User: The surface this nanobody covers is a largely aromatic patch and its neighbouring loops on a peptidylprolyl isomerase from Sarcopterygii.

Target: MGVEVETISPGDGRTFPKKGQTCVVHYTGMLQNGKKFDSSRDRNKPFRFKTGRQEVIKGFEEGTAQMSLGQRAKLTCTPDVAYGATGHPGVIPPNATLIFDVELLRLE

Starting nanobody: QLQLVESGGGLVQAGGSMRLSCAASGSISYNVVGWHRQAPGKQRELVAAIYKGDIYYDDSVKGRFTISRDNTKNTVYLQMNSLKVEDTAVYYCAREHLMNLAEIYWGQGTQVTVSS

Modelled complex:
Amino acid sequence: MGVEVETISPGDGRTFPKKGQTCVVHYTGMLQNGKKFDSSRDRNKPFRFKTGRQEVIKGFEEGTAQMSLGQRAKLTCTPDVAYGATGHPGVIPPNATLIFDVELLRLE
Amino acid sequence: QLQLVESGGGLVQAGGSMRLSCAASGSISYNVVGWHRQAPGKQRELVAAIYKGDIYYDDSVKGRFTISRDNTKNTVYLQMNSLKVEDTAVYYCAREHLMNLAEIYWGQGTQVTVSS
Repeated sequence: MGVEVETISPGDGRTFPKKGQTCVVHYTGMLQNGKKFDSSRDRNKPFRFKTGRQEVIKGFEEGTAQMSLGQRAKLTCTPDVAYGATGHPGVIPPNATLIFDVELLRLE
Repeated sequence: QLQLVESGGGLVQAGGSMRLSCAASGSISYNVVGWHRQAPGKQRELVAAIYKGDIYYDDSVKGRFTISRDNTKNTVYLQMNSLKVEDTAVYYCAREHLMNLAEIYWGQGTQVTVSS
């Protein structure tokens, strides 16, 4: 269990992402020291990804799969479900734990 | 779709300089833009990357190459100084989305040949 999900604001408690659906979210990604590395809110454009397609890091997909429609949550992703030992040079250090503030806006 | 066009490559003598350009057909402000190179018989390797205010250089080019960005022109530059024969490669520009791991766009590449 490489992702921890902590509720910020509850969702409907009954509508969860299903494999093959598109999740529409807002997110802010931070390093453990609080440095923001990416945010859909800065772009004023929700981020979209299809579940079950490995389009995003494992912790983000697994964490959002535990969220119900309308929920906002803090996801804490250990390196094994994030960018691992490689990181993303210049942005994500090796072996970094990442924190995401995610809001599940819509399922399509 | 987003297109990336590299230019500026060619033949240069060792010790010389060359500037590569990567022009994007759309915004690059919120993406990682990197220069990669592939020498004959070698795997493609990341040389330099720029993301907002953060810059990365591979140790083999640090102090010789400078990456920069002009957001008004959606263009990333690689200034290459003190070129060595070992810098000979096809140089590729890539634009990546940090969260969507499948969203990576590659240019066609530009040849840099450093003669002794």

How do they meet?

Expert: The binder's CDR3 lies against target Y27, F47, F60 and F100, while CDR1 and CDR2 reach surrounding residues. Numbering is sequential along each chain, with no antibody scheme. All structures and outcomes here are predictions, untested by experiment.

User: What does M99Q/A102Y in CDR3 do?

Expert: Computed binding drops sharply. Binder M99 sits against those four aromatics and A102 grazes target E55, but the mutant cannot be placed reliably. Burying a polar amide among rings may be costly, though the bulky tyrosine could also contribute.

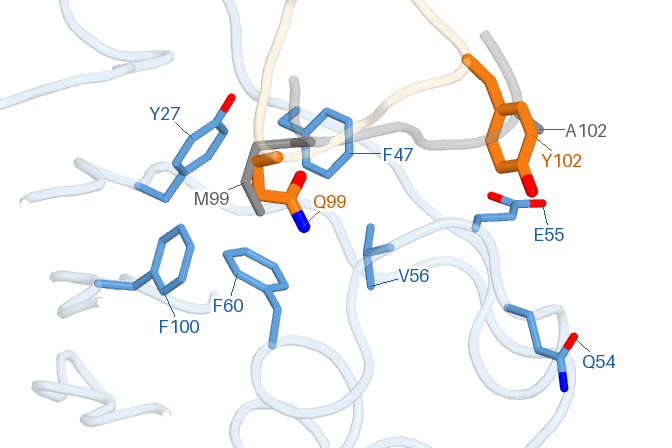
M99Q/A102Y near target Y27, F47 and E55, with old side chains gray, new ones orange and target residues blue. The close-ups each come from a single predicted structure, whose polar contacts are dashed; the discussion ignores those that don't recur across predictions.

User: And Y56Q in CDR2?

Expert: Computed binding goes down. Glutamine keeps the contact with target P89 and adds a hydrogen bond to the G90 backbone, which apparently does not replace an aromatic ring against proline.

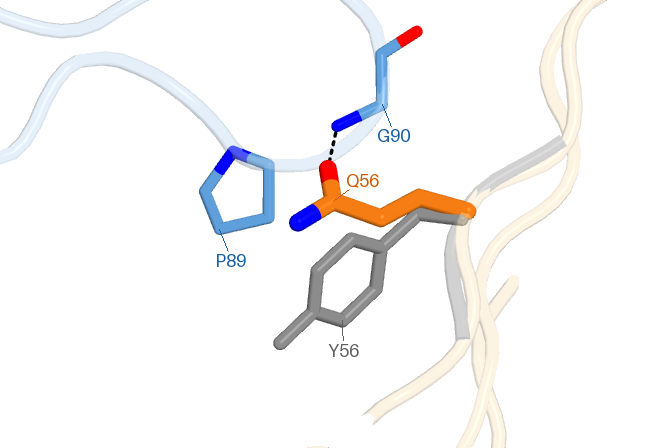
Y56Q beside target P89 and G90.

User: What about A102T?

Expert: Computed binding goes up, and this mutant becomes the running best. Threonine rests against target E55, which alanine hardly reaches, so its extra bulk probably fills a small gap.

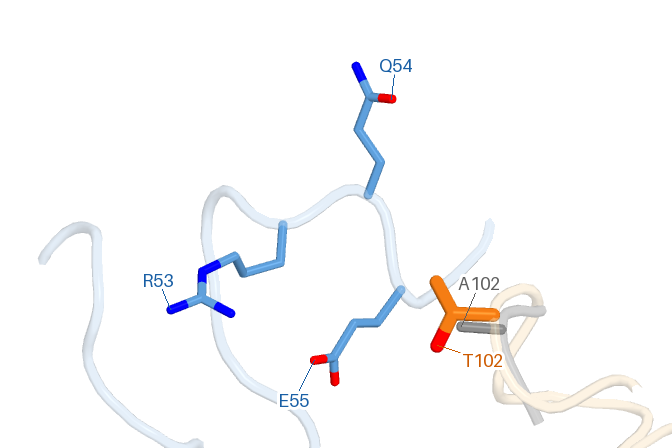
A102T with target R53, Q54 and E55.

User: With T102 in place, what does Y51M in CDR2 do?

Expert: The mutant is less likely to bind, by the model. Tyrosine touches target F37 and V91 and hydrogen-bonds to the F37 backbone. Methionine touches D38 and V91 but loses that bond, a plausible cause.

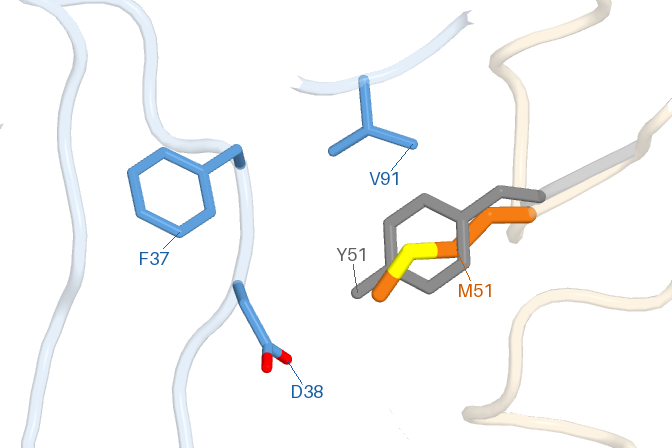
Y51M among target F37, D38 and V91.

User: And H97L in CDR3?

Expert: Computed binding falls steeply. Both side chains contact target F47, but binder N100 loses its own F47 contact, while binder Y30 gains a hydrogen bond to the target's D42 backbone. Histidine may help shape the loop; the contacts hardly explain so large a loss.

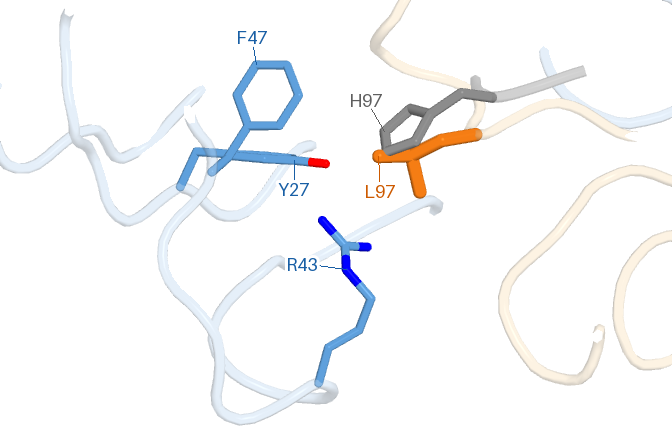
H97L near target Y27, R43 and F47.

User: How does M99F fare?

Expert: It is far less likely to bind, by the model, and has no dependable bound structure. A rigid ring may not fit among the target aromatics that accommodate flexible methionine.

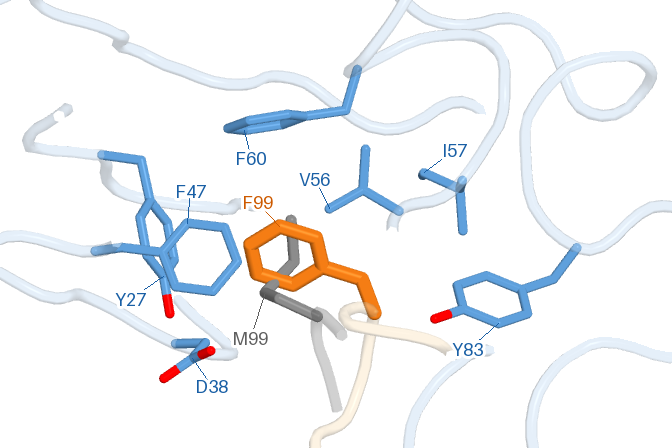
M99F with target Y27, F47 and F60.

User: What about L101Y in CDR3?

Expert: Computed binding goes down a long way. The backbone hydrogen bond with target E55 survives, as does packing against E55 and V56, but contact with I57 disappears. Leucine's branched shape seems to suit this aliphatic spot better.

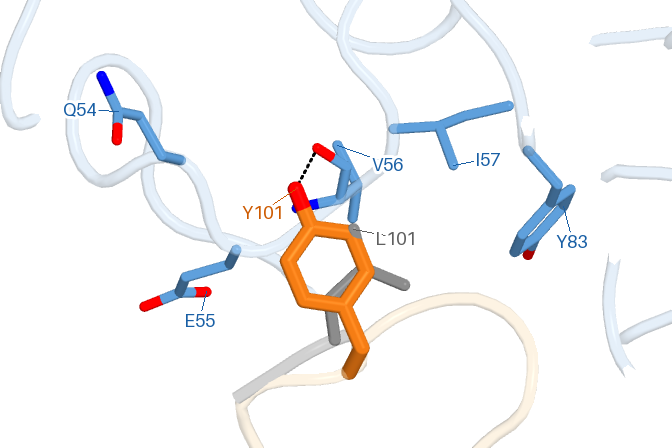
L101Y beside target E55, V56 and I57.

User: And Y51K/L98I, spanning CDR2 and CDR3?

Expert: Computed binding rises, and both edits join A102T in the running best. Lysine keeps the hydrogen bond to the target's F37 backbone and the V91 contact, trading packing against F37 for a salt bridge with D38. Isoleucine retains leucine's contacts with target F37, D38, H88 and V91 and its backbone hydrogen bond to Y83. Both it and binder L101 now also press against Y83. Charge pairing, closer packing or both could be responsible.

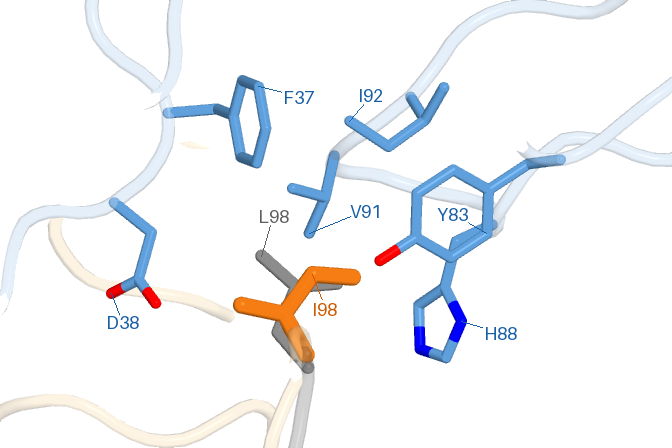
L98I among target F37, Y83, H88 and V91.

User: What does M99V do on that background?

Expert: Computed binding plunges, and no reliable placement emerges. Short, branched valine probably cannot reach across the target aromatics as methionine does.

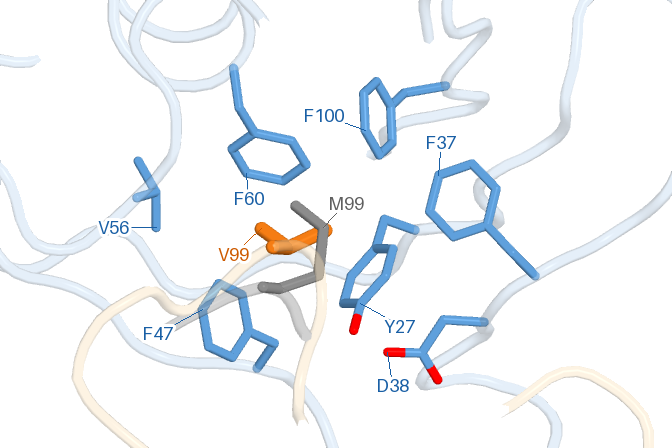
M99V with target Y27, F47, F60 and F100.

User: And D54N in CDR2?

Expert: Computed binding is essentially unchanged, so the running best keeps D54. A salt bridge with target K35 becomes a hydrogen bond, suggesting that the charge is dispensable here.

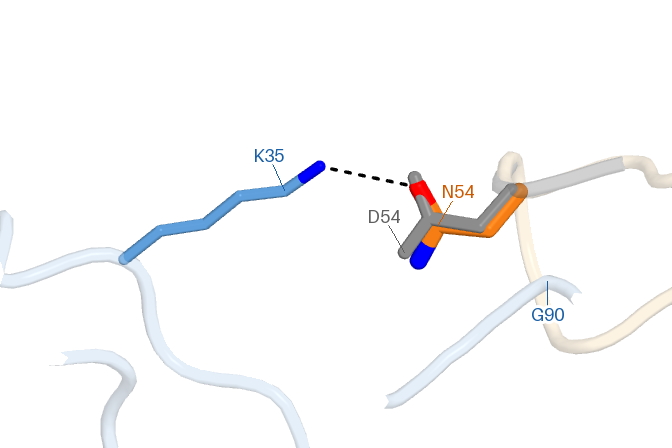
D54N near target K35 and G90.

User: How about Y56L?

Expert: By the model, this mutant is much less likely to bind. Leucine keeps target P89 and adds G90, and binder V32 picks up target V91. As with glutamine, added contacts do not compensate, which suggests that tyrosine's flat ring matters.

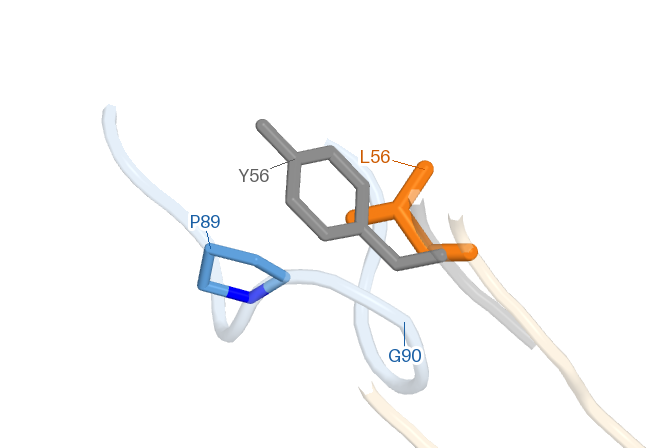
Y56L beside target P89 and G90.

User: What happens with I98L/M99L?

Expert: Computed binding drops heavily. Binder L99 keeps methionine's aromatic partners and adds target V56 and I57. However, binder L98 stops packing against target D38 and Y83, and binder L101 also loses Y83. That loss or an awkward fit of branched L99 could explain the result.

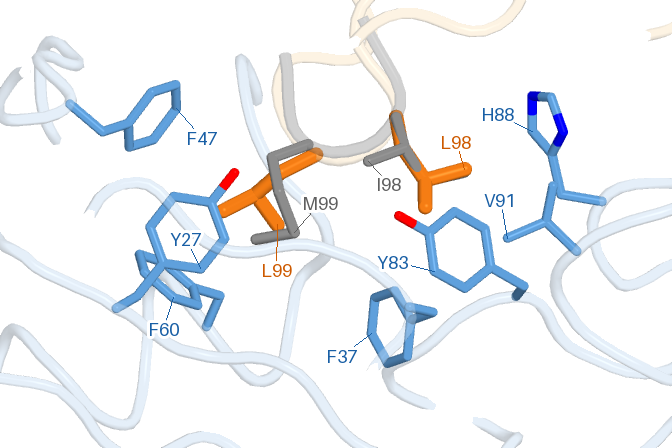
I98L/M99L among target Y27, F47, Y83 and H88.

User: And K51H/I98N?

Expert: The model makes binding far less likely and gives no trustworthy arrangement. Mostly neutral histidine would pair less well with target D38, and asparagine brings a polar group to a largely hydrophobic site. Either could be at fault.

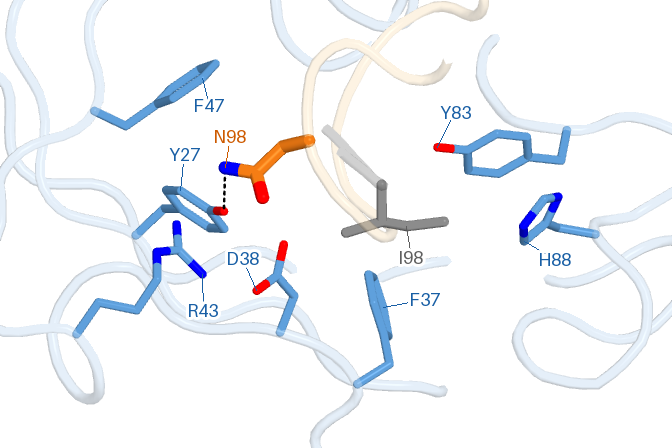
I98N near target F37, Y83 and H88.

User: What about D54W/I98H?

Expert: Computed binding goes down sharply, with the new contacts uncertain. Tryptophan cannot form aspartate's salt bridge with target K35, and histidine may fit poorly between target F37, Y83 and V91. Their effects cannot be separated.

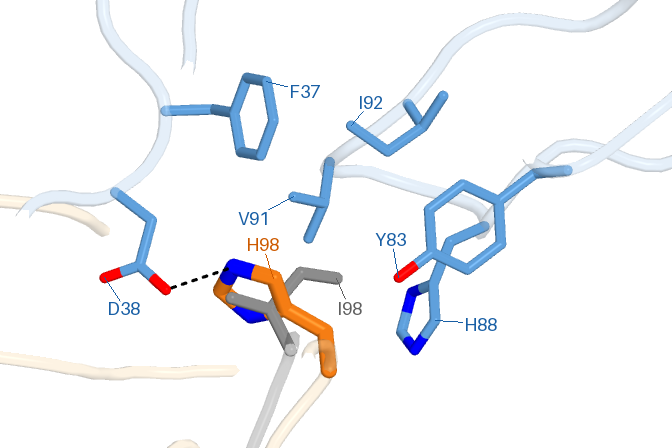
I98H with target F37, Y83 and V91.

User: How does Y30L/K51Q, in CDR1 and CDR2, fare?

Expert: It is much less likely to bind, by the model. Binder L30 keeps target R43 but loses tyrosine's packing and hydrogen bond at D42. Binder Q51 keeps only target V91, giving up the D38 salt bridge and F37 hydrogen bond. Both positions shed polar anchors, so either may contribute.

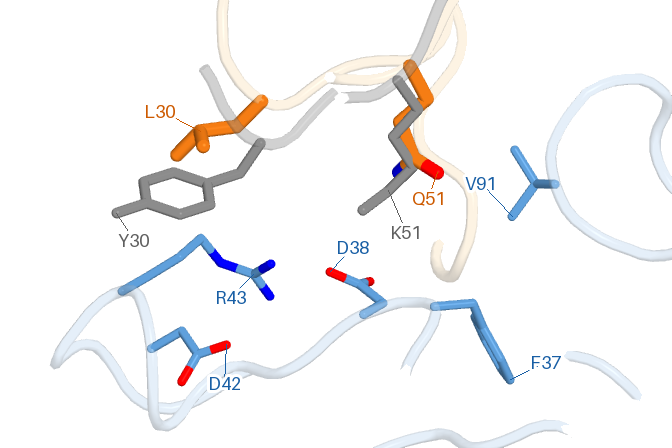
Y30L/K51Q near target F37, D38, D42 and R43.

User: And T102S?

Expert: Computed binding declines. Serine keeps a hydroxyl yet, like alanine, only brushes target E55. This points to threonine's methyl group as the useful feature.

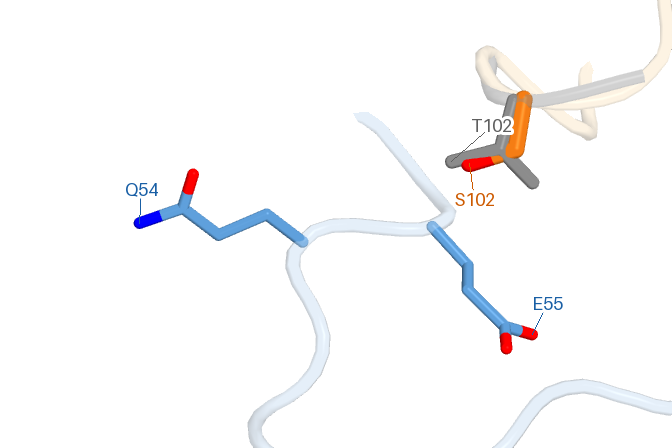
T102S beside target Q54 and E55.

User: What does K51R/N100Y do?

Expert: Computed binding falls far, leaving no credible bound structure. Arginine preserves the charge that pairs with target D38 but is larger, and tyrosine adds bulk where binder N100 meets target F47. Crowding at either site is possible.

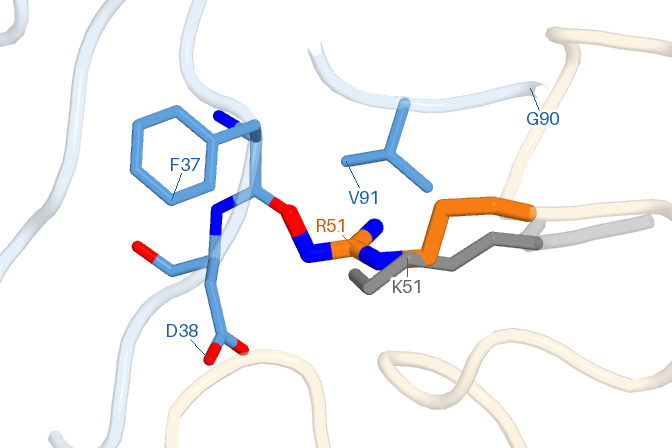
K51R with target F37, D38 and V91.

User: And Y30L/I98L?

Expert: Computed binding goes down steeply. Binder L30 makes no lasting contact where tyrosine holds target D42 and R43. Binder L98 keeps its backbone hydrogen bond to target Y83, but neither it nor L101 packs against that residue any longer. Both losses may matter.

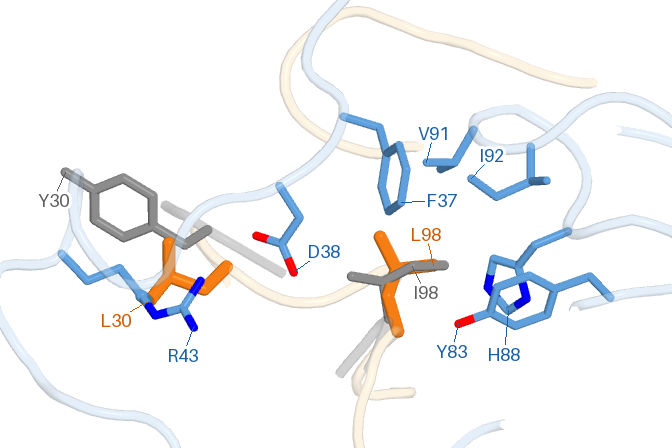
Y30L/I98L near target R43, Y83 and H88.

User: Which design is best overall?

Expert: The one carrying Y51K/L98I/A102T: QLQLVESGGGLVQAGGSMRLSCAASGSISYNVVGWHRQAPGKQRELVAAIKKGDIYYDDSVKGRFTISRDNTKNTVYLQMNSLKVEDTAVYYCAREHIMNLTEIYWGQGTQVTVSS

By the model, it is more likely to bind than the starting nanobody, and its interface is predicted with moderate confidence.

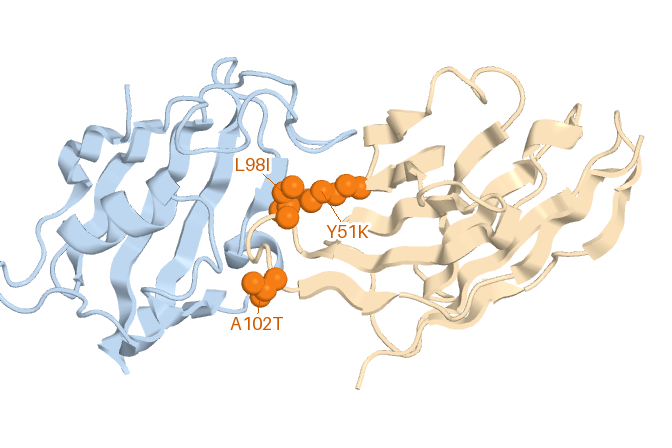
The whole final complex, with the target pale blue, the binder pale orange and side chains that differ from the start as orange spheres.

User: What does this target want from a binder?

Expert: The predictions favor a closely fitted, hydrophobic CDR3. That means flexible M99 among the target aromatics, branched I98 against target Y83 and V91, L101 against target V56 and I57, and T102 beside target E55. Next to target F47, binder H97 is preferred to leucine.

Around that core, they favor aromatic Y56 on target P89 and a hydrogen-bond donor at binder position 51 for the target's F37 backbone. Lysine there also pairs with target D38, though its gain is seen only together with I98. Binder position 54 accepts aspartate or asparagine opposite target K35. Binder Y30 and N100 look worth keeping, on evidence from paired edits alone.

The predictions argue against phenylalanine or valine at binder position 99, tyrosine at 101, a smaller side chain at 102 and removing the ring at 56, even when the replacement touches more of the target.